A nanobody against a Bacillaceae endospore appendage protein

The surface covered by this nanobody is a patch of strands and adjoining loops on an endospore appendages core domain-containing protein from Bacillaceae. It is rich in threonine, alanine and glycine, with some isoleucine, asparagine and acidic residues among them. Such small side chains tend to leave the backbone within reach of a partner.

Target sequence: MCCNNSNCAPQAQLFQECISGNFLGTGTIVTVWSAAAGQYSQGTFSLFNSASSATNATGTINGATEIIAAPGSTVSQSVSTPTAFAITAATGDNGTYCITLYKRVLA

Starting nanobody: DVQLVESGGGLVQAGGSLRLSCAASGFTFSKYSMYWGRQAPGKGREWVSFISKSGLGPAYASSVKGRFTISRDNAKNTLYLQMNNLKPEDTALYYCAKVNWDGPYYSYSWGQGTQVTVSS

This is the structural model for those sequences.
Amino acid sequence: MCCNNSNCAPQAQLFQECISGNFLGTGTIVTVWSAAAGQYSQGTFSLFNSASSATNATGTINGATEIIAAPGSTVSQSVSTPTAFAITAATGDNGTYCITLYKRVLA
Amino acid sequence: DVQLVESGGGLVQAGGSLRLSCAASGFTFSKYSMYWGRQAPGKGREWVSFISKSGLGPAYASSVKGRFTISRDNAKNTLYLQMNNLKPEDTALYYCAKVNWDGPYYSYSWGQGTQVTVSS
């Protein structure tokens, strides 16, 4: 499970947030998530490209790091200081994404 | 200044092939994802193909998949589109585009285009 509606093991100094969604490709790069710098310390980005898709889907983290999922595949990557995630997929291709984020708060 | 100069267009008969080139200058080519788009007379722009900055995992519009191949040569700062088995509906102005990162969103810089005409 890449997303969680509640903390299964609460951390007094660390919060976990999960964001998931579907994508439907348009051929252009589409930002699906963003946050101000410093909002999150860590993030894991997962991209699932449906087996029904015709070609690869590309995820781009912070405008730089690329993850590429072939049809029917899931790829994931973790980065520090995540600020953005975007997806490029051919028109009509589809799949899902999941973003797991961590931030520290003073408790 | 970002410059994108397309070439390789022309008149070709249905079933034929053309190879388009996009010469890039004014930026570090290898750091940017690139697109081919096209615009037929009287129609809006249509996305054709995408290639990531690394050259891995190219993507194609369904109307061209299996017939067109996007590639890049980062040493020559050149983007290519190999077009095989051309059809009259492929007739359009073909242009390349540079993808710009303006965190957290993207914008595009477009070339002027090269005309491809496919006769039946």

Residues are numbered sequentially along each chain, without an antibody numbering scheme. All structures and binding outcomes here are computational estimates, and none has been measured. Each variant makes one swap in the parent, the best design up to that point, and is compared with it.

In the starting model, the binder's Tyr35, Phe50, Val99, Tyr106 and Tyr108 gather around target Ile29. Trp101 of CDR3 lies against target Asn62, Gly63 and Ala84, while Lys53 of CDR2 meets target Glu66. The nanobody framework also takes part, through Trp47 and Lys65.

The first variant has tryptophan in place of Tyr106 in CDR3, and it scores below the parent. The tyrosine rests against target Ile29 and Ala86, whereas the tryptophan cannot be placed reliably in the model. The larger ring may fit this space poorly, although there are no dependable new contacts to confirm that. Tyr106 stays.

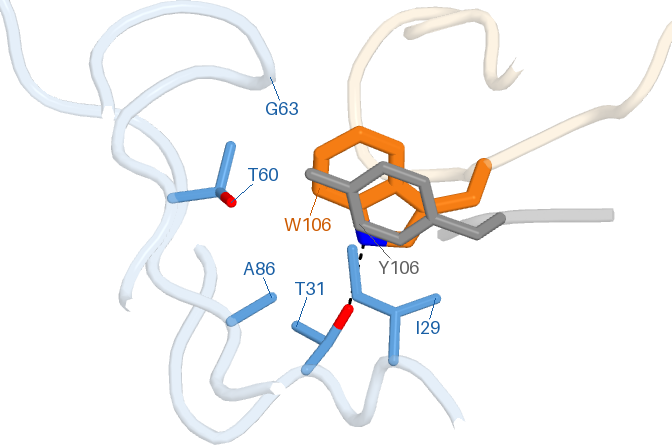
Tryptophan in place of binder Tyr106, near target Ile29 and Ala86, with the old side chain in gray, the new one in orange and target residues in blue. Dashes in these pictures mark polar contacts in a single prediction; some don't hold up in repeat predictions, and the text doesn't count them.

With threonine in place of Pro58 in CDR2, predicted affinity is far higher. The proline's backbone forms a hydrogen bond with target Thr55, while the threonine only grazes target Thr55, Asn56 and Ala90. The gains appear elsewhere in the binder: the Leu56 backbone bonds to target Asn56, Ala59 settles against target Gly27, and Lys65 bonds to the backbone of target Thr91. Binder Trp47 gives up its packing against target Gly27, and Pro104 its backbone bond to target Thr31. Proline restricts backbone geometry, so removing it plausibly lets this stretch seat itself differently. This variant becomes the parent.

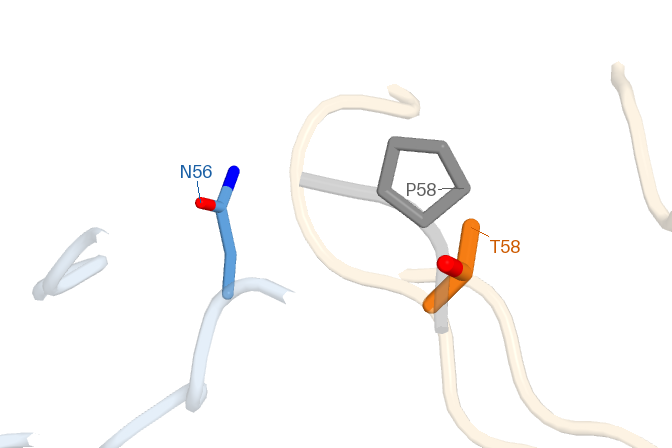
Threonine in place of binder Pro58, shown with target Asn56.

Leucine in place of Trp101 in CDR3 makes the modelled interface deteriorate sharply. In the parent, the indole spreads across target Asn62, Gly63 and Ala84 and donates a hydrogen bond to the Asn62 backbone. Leucine keeps only the contact with Gly63. A patch of small residues seems to suit a broad, flat ring with a polar edge, which leucine lacks, and the tryptophan is retained.

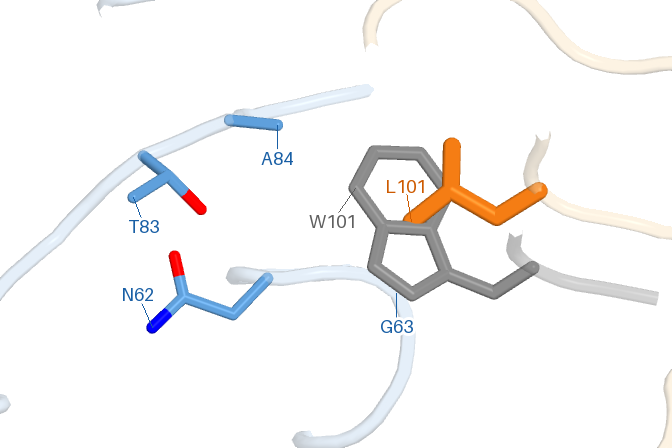
Leucine in place of binder Trp101, with target Asn62, Gly63, Thr83 and Ala84.

A variant with methionine in place of Leu56 in CDR2 scores about level with the parent. Either residue lies against target Ile68 and bonds through its backbone to target Asn56. The backbone bond needs no particular side chain, and both hydrophobic groups appear to cover the isoleucine adequately. The parent keeps its leucine.

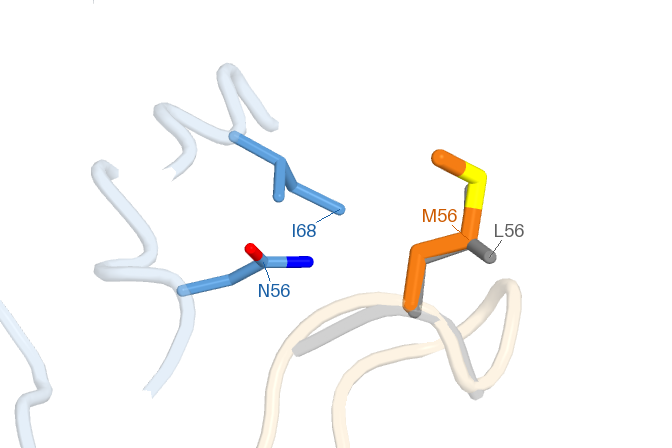
Methionine in place of binder Leu56, beside target Asn56 and Ile68.

Aspartate in place of Asn100 in CDR3 leaves predicted affinity essentially unchanged. Neither residue makes a lasting contact with the target, so the added charge has no evident partner there. Binder Tyr106 loses its contact with target Ala86 at no apparent cost, which suggests that this contact is dispensable. The swap is not carried forward.

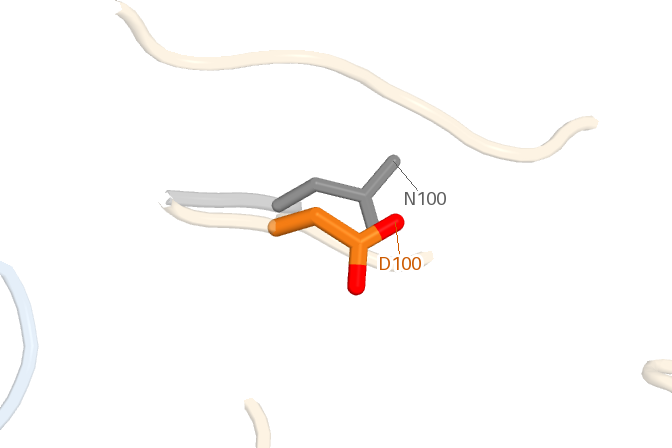
Aspartate in place of binder Asn100, with no target residue near enough to be drawn.

When the variant carries leucine in place of Val99 in CDR3, it scores far below the parent. Both side chains touch target Ile29, but with leucine present, binder Phe50 no longer does. Binder Tyr60 also loses its backbone-to-backbone bond with target Thr91, and Lys65 its salt bridge to target Asp93. A likely reading is that the longer side chain crowds the cluster around Ile29 and shifts the binder enough to disturb the framework contacts. Valine remains.

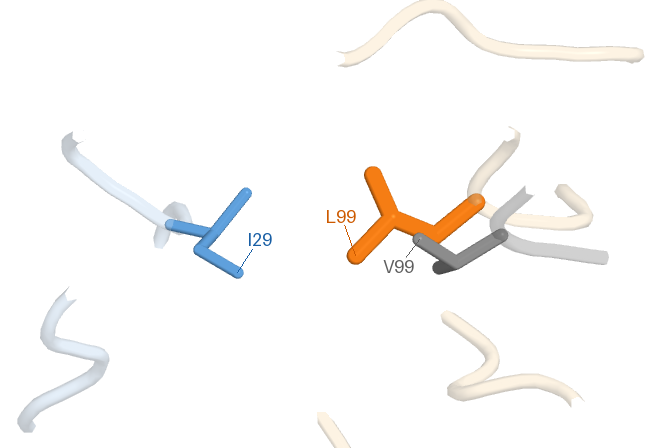
Leucine in place of binder Val99, next to target Ile29.

Proline in place of Tyr35 in CDR1 gives a much lower predicted affinity. The tyrosine lies against target Thr28 and Ile29 and forms a hydrogen bond to the Ile29 backbone. Proline holds no steady contact, and the bond from binder Ser33 to target Glu66 disappears too. Losing both ring and hydroxyl probably accounts for much of the drop, though proline may also distort the local backbone. The parent is unchanged.

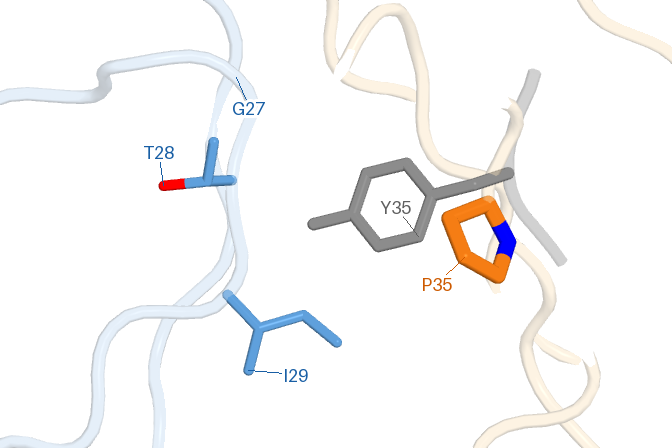
Proline in place of binder Tyr35, with target Gly27, Thr28 and Ile29.

With tyrosine in place of Gly57 in CDR2, the modelled interface deteriorates greatly. The glycine just brushes target Asn56, Thr58 and Ile68, and the model finds no well-defined position for the tyrosine. There may be too little room for a ring, or the loop may need a backbone shape that glycine adopts easily. Glycine is kept.

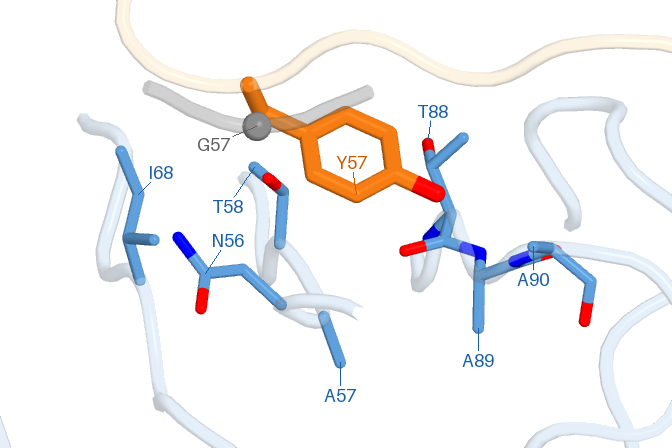
Tyrosine in place of binder Gly57, among target residues including Asn56, Thr58, Ile68 and Thr88.

Glutamate in place of Asp102 in CDR3 scores much the same as the parent. The swap preserves the charge and adds a methylene group, and neither side chain engages the target consistently. The extra reach apparently finds nothing to use, and aspartate stays.

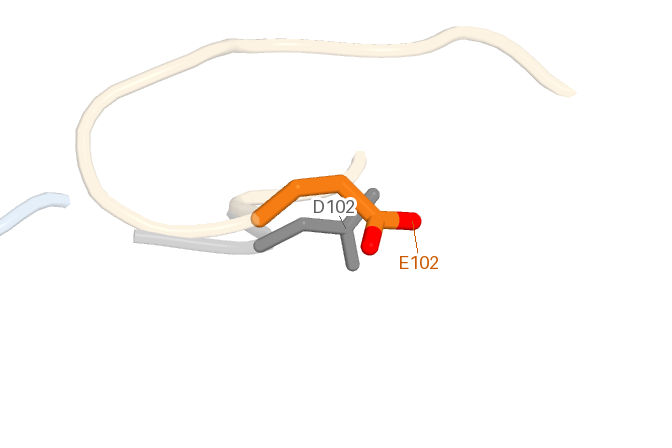
Glutamate in place of binder Asp102, with no target residue close enough to show.

For tryptophan in place of Lys53 in CDR2, predicted affinity is far lower. The lysine runs along target Ala64 and Glu66, bonding to the backbone of the first and, through its own backbone, to the second. Tryptophan still touches Glu66 and forms a hydrogen bond with it, but loses Ala64 altogether. A flexible, positively charged chain seems better suited to reaching the target backbone beside an acidic residue. Lys53 is retained.

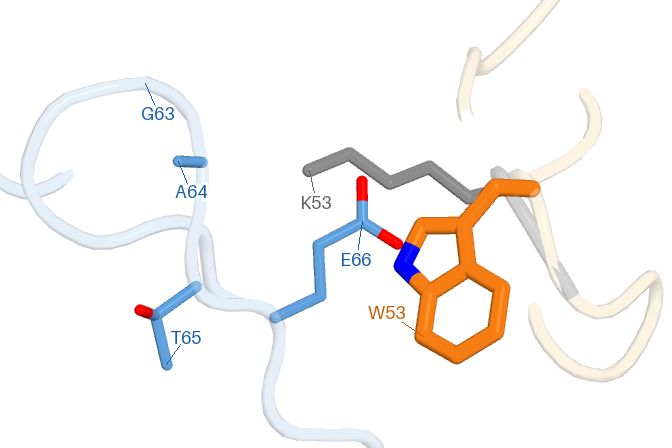
Tryptophan in place of binder Lys53, with target Gly63, Ala64, Thr65 and Glu66.

Phenylalanine in place of Tyr106 in CDR3 scores below the parent. The ring still meets target Ile29 and Ala86, and binder Tyr35 even gains a bond to the backbone of target Gly27, so the contacts do not explain the decline. Since tryptophan also falls short here, the position may favor tyrosine's particular combination of size and polarity. The swap is set aside.

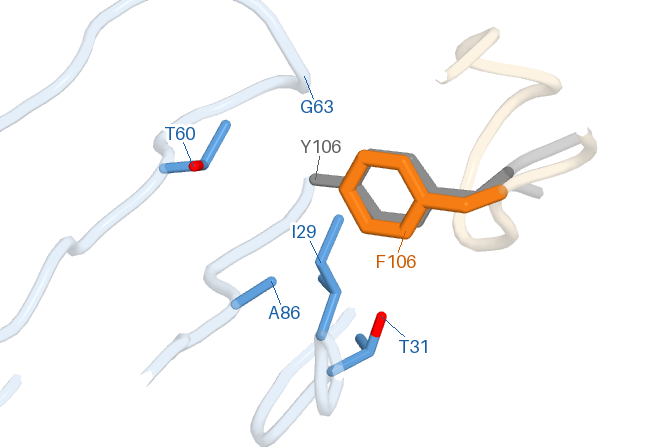
Phenylalanine in place of binder Tyr106, with target residues including Ile29, Thr31 and Ala86.

With methionine in place of Ala59 in CDR2, the modelled interface deteriorates. Both residues sit against target Gly27, Ala89 and Ala90, but the surroundings change. Binder Tyr35 gains a bond to the target Gly27 backbone, and the Pro104 backbone gains one to target Thr31. Meanwhile binder Trp47 comes away from target Thr28, Leu56 leaves target Ile68, and Tyr60 loses its backbone-to-backbone bond with target Thr91. The long side chain may be accommodated at the expense of packing nearby. Alanine stays.

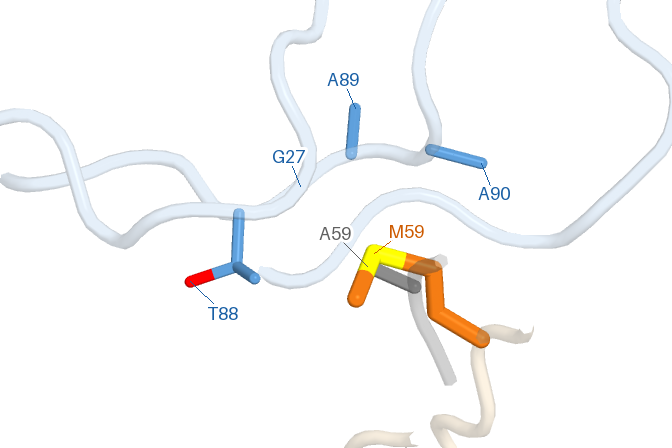
Methionine in place of binder Ala59, with target Gly27, Thr88, Ala89 and Ala90.

Threonine in place of Ala59 leaves predicted affinity about where it is. It keeps alanine's packing partners and adds a hydrogen bond to the target Gly27 backbone. Binder Ser54 takes over from Ser33 in bonding to target Glu66, while Tyr60 loses its backbone bonding to target Thr91. Gains and losses may roughly cancel. Because the Tyr60 link suffers here too, its loss alone is unlikely to explain the methionine result, and side-chain size is the more plausible difference. The parent keeps Ala59.

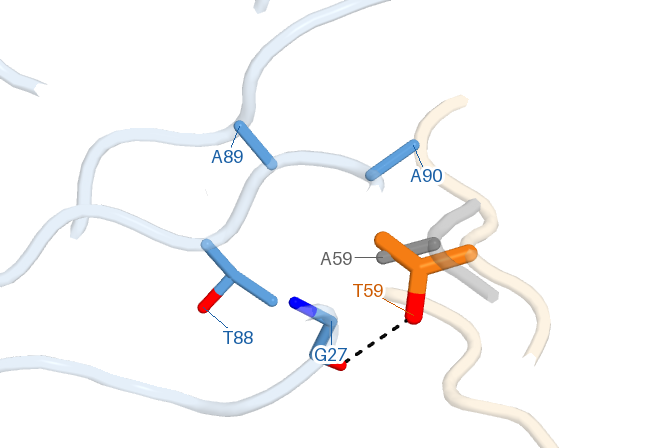
Threonine in place of binder Ala59, beside target Gly27, Thr88, Ala89 and Ala90.

A variant with histidine in place of Tyr105 in CDR3 scores above the parent. Neither residue is in sustained contact with the target, so the contacts offer no explanation. An indirect effect on the loop that carries binder Trp101 and Tyr106 is possible, but remains conjecture. This variant, bearing both Thr58 and His105, becomes the parent.

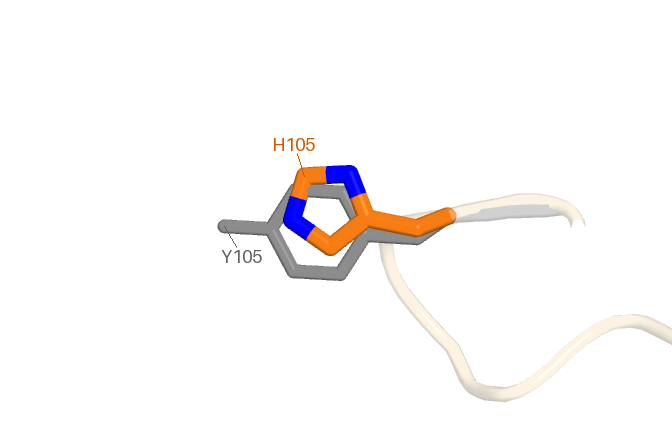
Histidine in place of binder Tyr105, with no target residue within drawing distance.

Phenylalanine in place of Ser52 in CDR2 lowers predicted affinity steeply. The serine makes only glancing contact with target Thr58, Glu66 and Ile68, and the placement of the phenylalanine is uncertain. Light contact need not mean spare room: a small residue may be what lets this loop lie close to the target's strands. Serine remains.

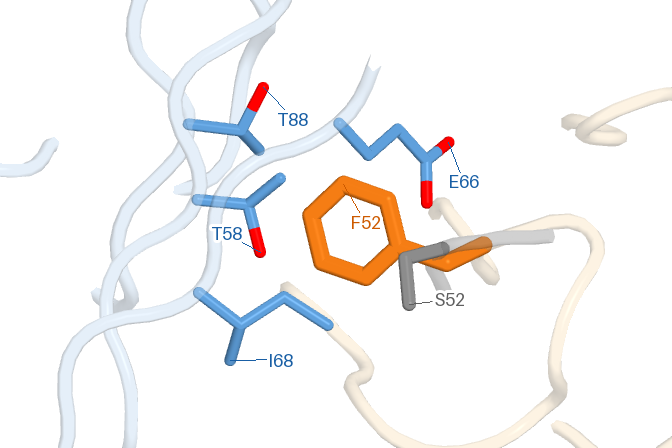
Phenylalanine in place of binder Ser52, with target Thr58, Glu66, Ile68 and Thr88.

Tyrosine in place of Gly57, now made in the design carrying His105, again scores far below the parent. As before, the glycine skims target Asn56, Thr58 and Ile68, and the tyrosine has no reliable position. The change in CDR3 evidently does not relieve the constraint in CDR2, and the swap is dropped.

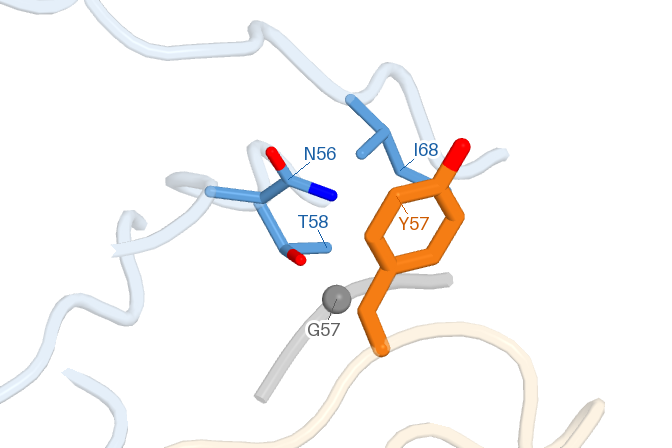
Tyrosine in place of binder Gly57, shown with target Asn56, Thr58 and Ile68.

The best design overall has threonine in place of Pro58 and histidine in place of Tyr105. It scores far above the starting nanobody, and its interface is predicted with confidence.

Final nanobody: DVQLVESGGGLVQAGGSLRLSCAASGFTFSKYSMYWGRQAPGKGREWVSFISKSGLGTAYASSVKGRFTISRDNAKNTLYLQMNNLKPEDTALYYCAKVNWDGPHYSYSWGQGTQVTVSS

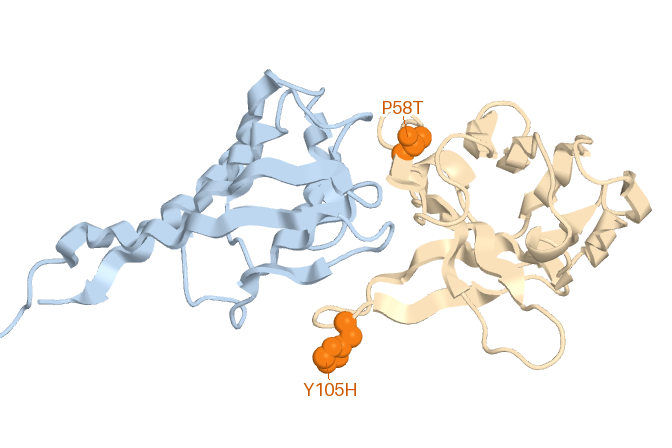
The whole final complex, with the target in pale blue, the binder in pale orange and the side chains that differ from the start as orange spheres.

Against this target, the predictions favor a closely fitted hydrophobic cluster around Ile29, supported by hydrogen bonds to exposed target backbone. The binder builds that cluster from Tyr35, Phe50, Val99 and Tyr106. Position 35 is well served by a ring with a hydroxyl, position 99 by compact valine rather than leucine, and position 106 by tyrosine rather than phenylalanine or tryptophan. Beyond the cluster, the models favor the broad indole of Trp101 over target Asn62, Gly63 and Ala84, and the flexible Lys53 beside target Ala64 and Glu66. Either leucine or methionine at binder position 56 covers target Ile68. Framework residues Tyr60, Ser62 and Lys65 hold target Thr91, with Lys65 also pairing with target Asp93, although no swap tests these directly.

In CDR2 the predictions also favor small residues where the binder runs close to the target: serine at 52, glycine at 57, threonine rather than proline at 58, and alanine or threonine at 59. Among CDR3 positions without steady contact, histidine is preferred to tyrosine at 105, while conservative swaps at 100 and 102 make little difference. The changes to avoid, on this computed evidence, are bulky additions at binder positions 52, 53, 57 and 59, extra length at 99, and removal of the hydrogen-bonding rings at 35 and 101.